# Fitting a helical minibinder to a transcriptional regulator

This site on the target, a transcriptional regulator described as a modular protein, posed a problem of mixed chemistry. Leucines and prolines lay among charged side chains and exposed stretches of backbone, so a binder had to cover nonpolar surface without leaving polar groups stripped of water and unpaired. All structures and outcomes described here were computed from models of the complex rather than measured.

Target sequence: MSDLAAALDVVGARWALLIVEQLLDGPQRYGDLQRALGVPTNMLAIRLRELEDAGVLARLPLRHNTRAYALTERGLALRESIQALGTWAAAGRPAYSTPPNSEVTEPSTKTS

Starting binder, 94 residues: MEYTAEEYERMSDEELERYLEEFIRREEGRLSEEEREGLRRLRRLAERAGREGREYALRVARVILVESAAEAPEKAEEGLLYFLRAIGAVGRPR

In silico complex, binder last:
Amino acid sequence: MSDLAAALDVVGARWALLIVEQLLDGPQRYGDLQRALGVPTNMLAIRLRELEDAGVLARLPLRHNTRAYALTERGLALRESIQALGTWAAAGRPAYSTPPNSEVTEPSTKTS
Amino acid sequence: MEYTAEEYERMSDEELERYLEEFIRREEGRLSEEEREGLRRLRRLAERAGREGREYALRVARVILVESAAEAPEKAEEGLLYFLRAIGAVGRPR
Repeated sequence: MSDLAAALDVVGARWALLIVEQLLDGPQRYGDLQRALGVPTNMLAIRLRELEDAGVLARLPLRHNTRAYALTERGLALRESIQALGTWAAAGRPAYSTPPNSEVTEPSTKTS
Repeated sequence: MEYTAEEYERMSDEELERYLEEFIRREEGRLSEEEREGLRRLRRLAERAGREGREYALRVARVILVESAAEAPEKAEEGLLYFLRAIGAVGRPR
């Protein structure tokens, strides 16, 4: 398996890198992640479990079964990759194209 | 030795770092293998990302200390040990 394929197995699903990005500045509670990202709650739960199983983030052992999450060292290492993807996406955004000019009408090539 | 949740919240990053270093020194000979792995992972975070990684680890530790001490001050260090075990277990198959 290529290194890129291995990376995509971990973070290639929708929302995965956005969740990591949201956690780059510190721990977040589940509800705060949901509000910040606008992700459907069933999808958020699935993605958090997958990222946890892959060692990218950990659930904090807080009282009353509080759901809060923080990045591991593996997860925090994604900062530069996320920044690079953002830079690539911004640089590649096309400007809106103007439709082609009207056809040239040519009544006669030559007359004498 | 034991602080309230409010006291942990008010600690500067430098004060908290010193407290955590002292805590680790006190616990050093009693850490389980899983707790030791968690500690190694947190140290790698600080090394890999430098100041930002260290600051991240401190924010995580503060949350755990504050929440655990809010239950009872004597639970704060228990919360840290539990966190070390949780971090040490991350990514392992069950």

Each trial was made on the baseline, the best design up to that point, and compared with it.

## The flank of helix 3

Arg48Glu left predicted binding about the same. Neither side chain at this position in binder helix 3 made a steady contact with the target, which probably explains why reversing the charge mattered so little. The starting design remained the baseline.

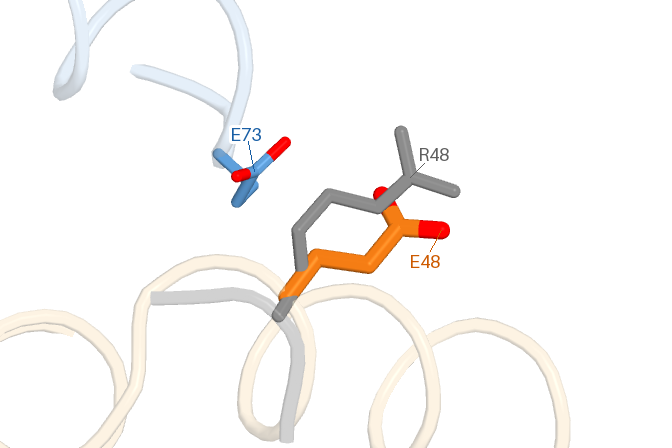
Arg48Glu near target Glu73, with the old binder laid onto the new pose, the old side chain in gray, the new in orange and the target's in blue. Dashes in these pictures mark polar contacts in a single prediction; the text goes by what most predictions agree on, which may be fewer bonds.

## Helix 4 and the target backbone

With Tyr56Arg, predicted binding was much weaker. The binder's tyrosine had hydrogen-bonded to the backbone of target Leu23 and Leu71 while nestling against Leu24, Asp25, Gly26, Leu71 and Leu76. The arginine variant could not be placed reliably on the target. Arginine can donate hydrogen bonds, but its charge and flexibility probably suited this leucine-lined spot poorly.

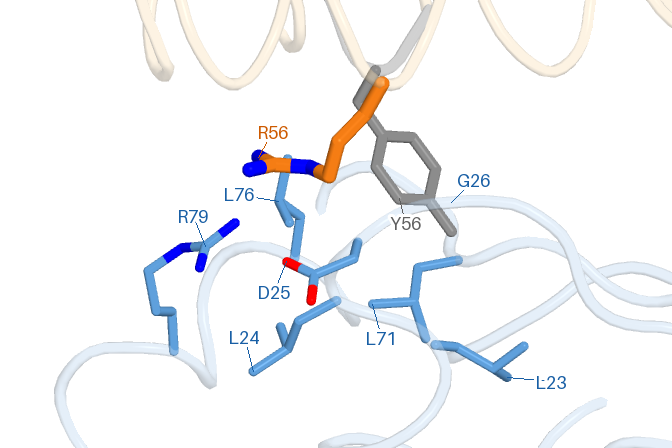
Tyr56Arg laid onto the earlier pose, among target Leu23, Leu71, Leu76 and Arg79.

The Tyr56Glu variant was also predicted to bind far more weakly, and no dependable model of its complex emerged. A carboxylate offers neither a ring for the target's leucines nor a hydrogen for a backbone carbonyl, so it plausibly failed at both of the tyrosine's jobs.

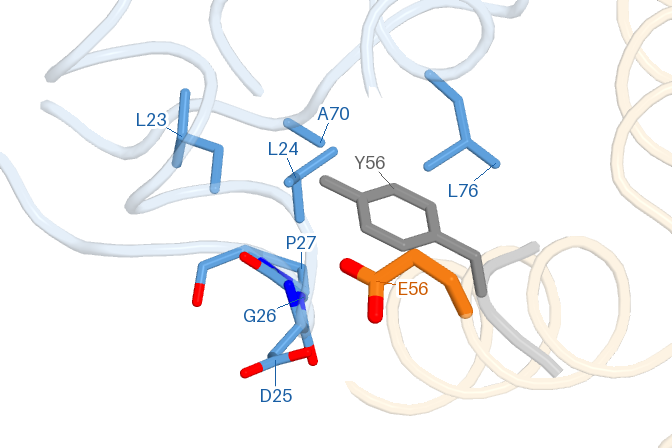
Tyr56Glu laid onto the earlier pose, beside target Leu23, Asp25 and Leu76.

Tyr56Phe greatly weakened predicted binding as well, again leaving the binder's placement uncertain. Phenylalanine keeps the ring and lacks only the hydroxyl, so this comparison suggested that packing alone was insufficient and that the hydrogen bonds to the target backbone helped fix the binder in place. Tyr56 stayed.

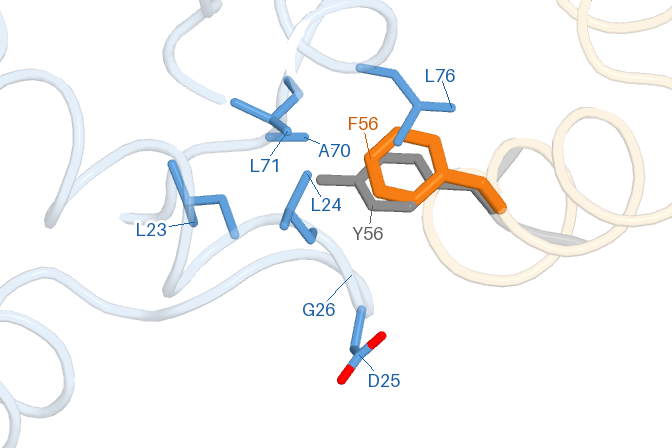
Tyr56Phe among target Leu23, Leu24, Leu71 and Leu76.

## Helix 3 against target Glu73 and Leu76

Arg44Tyr made no appreciable difference to predicted binding and was not kept. The binder's arginine had formed a salt bridge with target Glu73, whereas the tyrosine simply rested against that residue. Either the packing compensated or the ion pair was worth little, as is common near solvent.

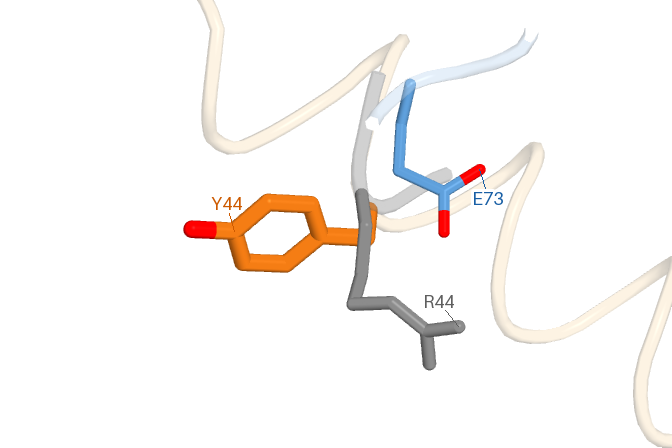
Arg44Tyr beside target Glu73.

Ala49Leu made predicted binding much stronger and became part of the baseline. The binder's alanine had only grazed target Leu76, but the leucine reached target Glu73, presumably filling space against the target helix. Elsewhere, binder Glu67 gained a backbone hydrogen bond to target His64, while binder Leu45 and Phe83 left target Leu76 and Leu60, respectively. Some of the benefit may therefore have come from the wider interface settling differently.

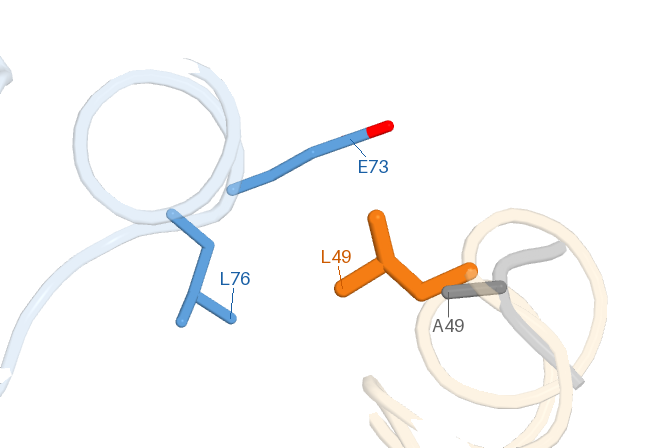
Ala49Leu near target Glu73 and Leu76, with the old binder laid onto the new pose.

## Helix 5 along the target strand

On this new baseline, Phe83Tyr weakened predicted binding and was set aside. The binder's ring exchanged target Pro61 for Leu60, binder Leu49 moved from target Glu73 to Leu76, and the hydrogen bond to target His64 disappeared. The added hydroxyl seemed to disturb the fit without earning a hydrogen bond to the target.

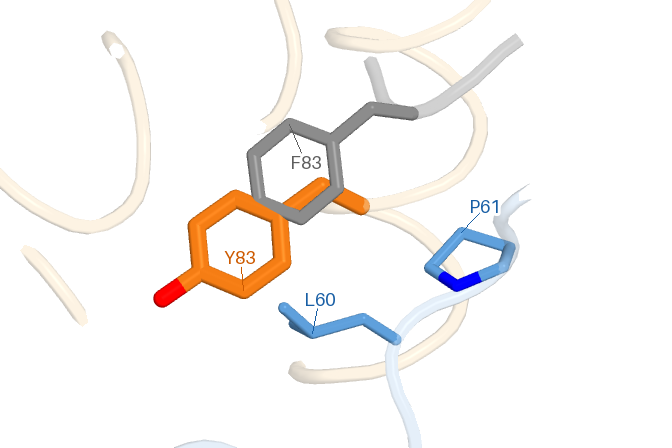
Phe83Tyr beside target Leu60 and Pro61.

The combination Ile64Trp + Glu78Asp + Tyr82Ile was predicted to bind much more weakly. In the baseline, binder Ile64 lay against target Leu62, binder Glu78 paired with target Arg63, and binder Tyr82 covered the strand from Pro61 to Arg63. The variant had no trustworthy pose. Added bulk, a shorter acid and a lost ring could each have spoiled this patch, but the trial did not separate them.

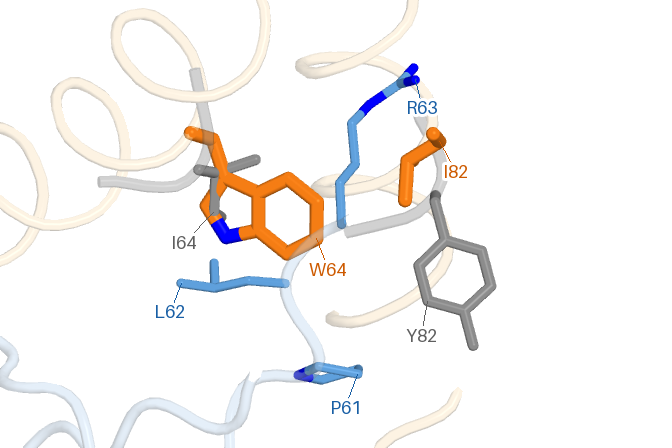
Ile64Trp and Tyr82Ile with target Pro61, Leu62 and Arg63.

Predicted binding was weaker with Tyr82Glu. The glutamate still touched target Pro61 but gave up Leu62 and Arg63, and it formed no salt bridge with that arginine despite its opposite charge. The hydrogen bond to target His64 was also lost. A broad aromatic face apparently suited this strand better, and binder Tyr82 was retained.

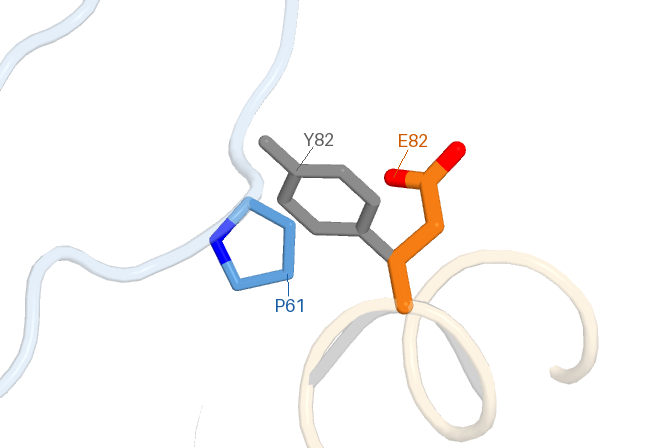
Tyr82Glu at target Pro61, with the old binder laid onto the new pose.

## Along the face of helix 4

Val60Thr weakened predicted binding considerably. The binder's valine had sat against target Pro27, whereas threonine only brushed Pro27, Leu60 and Ala70. Binder Tyr82 also lost target Leu62, and the His64 hydrogen bond went. The two side chains are similar in shape, so placing a hydroxyl among nonpolar groups was a likely cost, at least in this background.

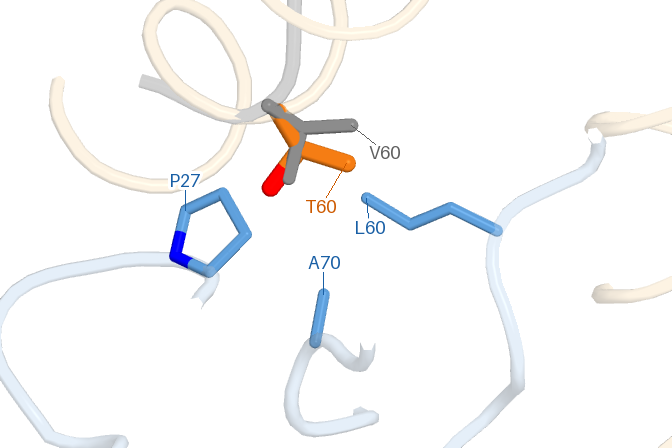
Val60Thr among target Pro27, Leu60 and Ala70.

For Glu52Arg + Val66Pro + Glu71Asp, predicted binding was far weaker. Binder position 52 went from a salt bridge with target Arg79 to holding a like charge beside it. Position 66 made no steady target contact before or after, although proline tends to distort a helix. Binder Asp71 gained a salt bridge with target Arg63, where the glutamate had merely skimmed His64. The whole pose shifted, and either repulsion or helix strain could have contributed.

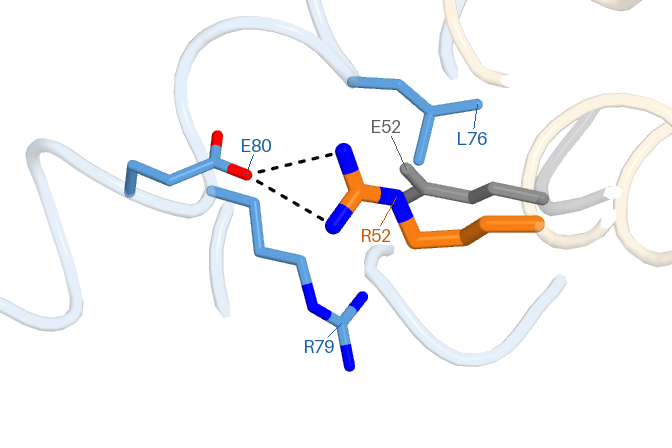
Glu52Arg near target Leu76, Arg79 and Glu80.

Tyr56Ile + Arg59Lys + Val60Gly produced much weaker predicted binding, with no reliable docking arrangement. It replaced the binder's hydrogen-bonding tyrosine, the arginine bonded to the backbone of target Asp25, and the valine on target Pro27. Given the earlier substitutions, losing Tyr56 might have been enough, but the individual costs remained unknown. The baseline still carried only Ala49Leu.

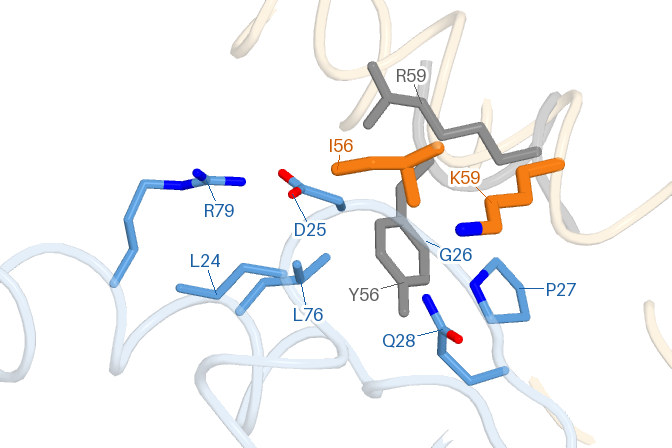
Tyr56Ile and Arg59Lys with target Leu24, Asp25, Gly26, Pro27 and Leu76.

## Helix 3 and the patch around target Pro27

The Arg48Tyr variant was predicted to bind far more weakly. Although binder Arg48 had lacked a steady partner in the starting design, in the Leu49 baseline it formed a salt bridge with target Glu73. Tyrosine made no lasting contact, and the pose shifted, with binder Arg41 and Arg44 pairing with Glu73 instead. The contrast with Arg48Glu suggested that this arginine mattered once it was engaged, though the replacements also differed.

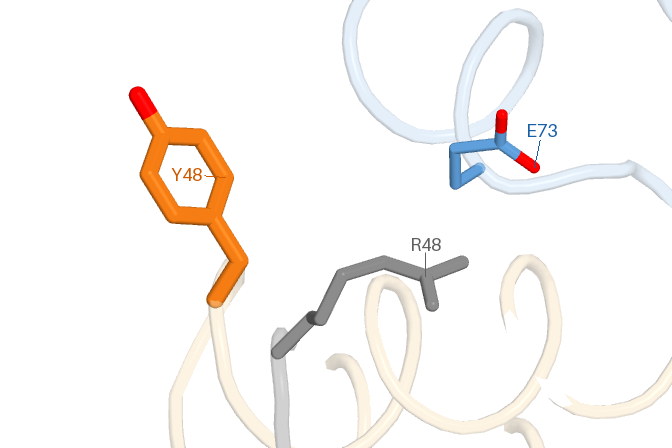
Arg48Tyr near target Glu73.

Leu45Met + Val60Thr + Phe83Tyr gave stronger predicted binding, and all three mutations entered the baseline. Binder Met45 touched target Leu76 as well as Glu73, where leucine had touched only Glu73. Binder Thr60 and Tyr83 both settled on target Leu60, in place of the earlier contacts with Pro27 and Pro61, and binder Arg44 gained a salt bridge with target Glu73. Val60Thr and Phe83Tyr had each been unfavorable alone. Methionine may have outweighed them, or they may have fitted better together, but no variant tested Leu45Met by itself.

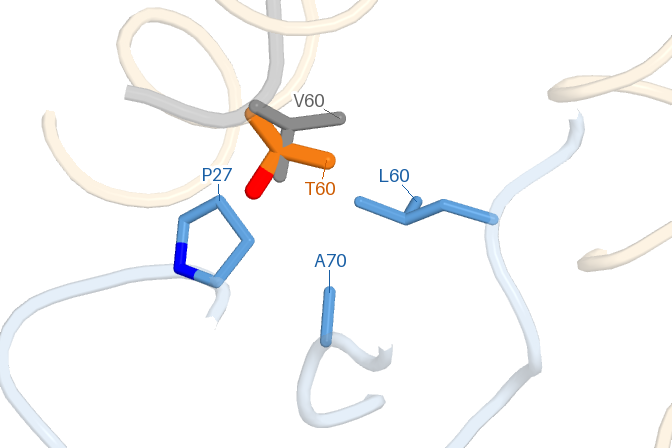
Val60Thr within the triple mutant, with target Pro27, Leu60 and Ala70.

With Val63Phe added, the binder was predicted to bind more tightly, and the mutation was kept. Valine at this helix 4 position had reached only target Pro27. The phenyl ring held that contact and extended to target Leu62 and Ala68, probably burying more nonpolar surface between loop and strands. The gain came despite the loss of binder Arg44's salt bridge.

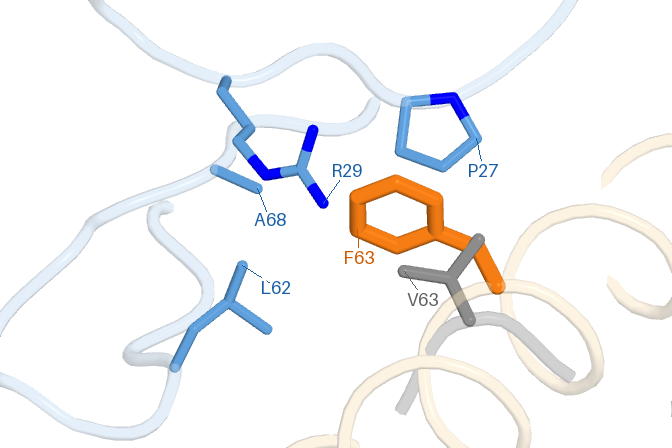
Val63Phe among target Pro27, Arg29, Leu62 and Ala68.

Met45Tyr left predicted binding much weaker and was discarded. Both side chains lay against target Glu73, so the local contacts did not explain the result. Farther away, binder Phe63 lost target Leu62 and binder Tyr56 lost target Ala70, hinting that the rigid ring altered how the binder sat.

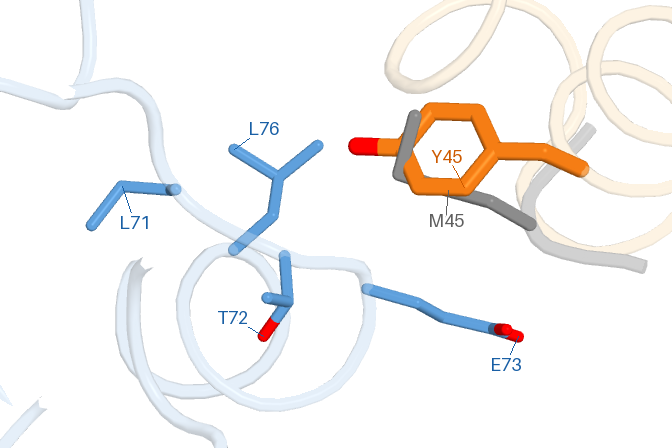
Met45Tyr beside target Leu71, Thr72, Glu73 and Leu76.

## The interface as a whole

The best design of the series carried Leu45Met + Ala49Leu + Val60Thr + Val63Phe + Phe83Tyr. It was predicted to bind much more tightly than the start, with a confidently modelled interface.

Final binder: MEYTAEEYERMSDEELERYLEEFIRREEGRLSEEEREGLRRLRRMAERLGREGREYALRTARFILVESAAEAPEKAEEGLLYYLRAIGAVGRPR

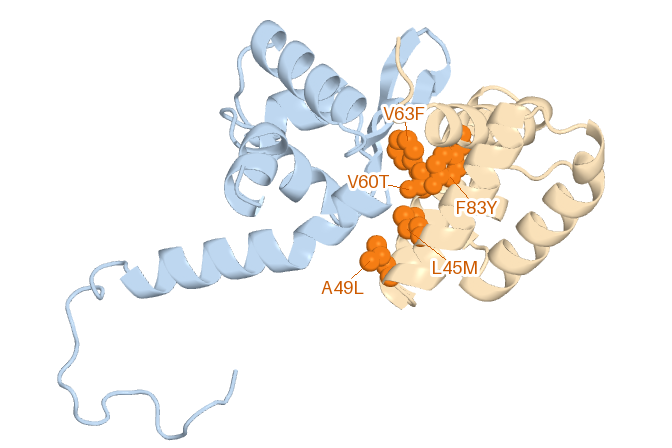
The final complex, with the target in pale blue, the binder in pale orange and side chains that differ from the start as orange spheres.

The predictions favored, above all, a tyrosine at binder position 56, with its ring among the target's leucines and its hydroxyl available to the backbone. Around it they favored leucine at 49 against the target helix, phenylalanine at 63 spanning target Pro27, Leu62 and Ala68, and tyrosine at 82 over target Pro61. Arginine at 48 was preferred once it paired with target Glu73. Binder Arg59 on the backbone of target Asp25 and binder Glu67 on target Arg29 persisted, though neither was tested alone. Met45, Thr60 and Tyr83 were supported only as a set.

The models disfavored every replacement tried for binder Tyr56, even phenylalanine, along with tyrosine at 45 or 48, glutamate at 82, and a hydroxyl added singly at 60 or 83. A positive charge facing target Arg79 and a proline within binder helix 4 also looked worth avoiding, although they were only tried together.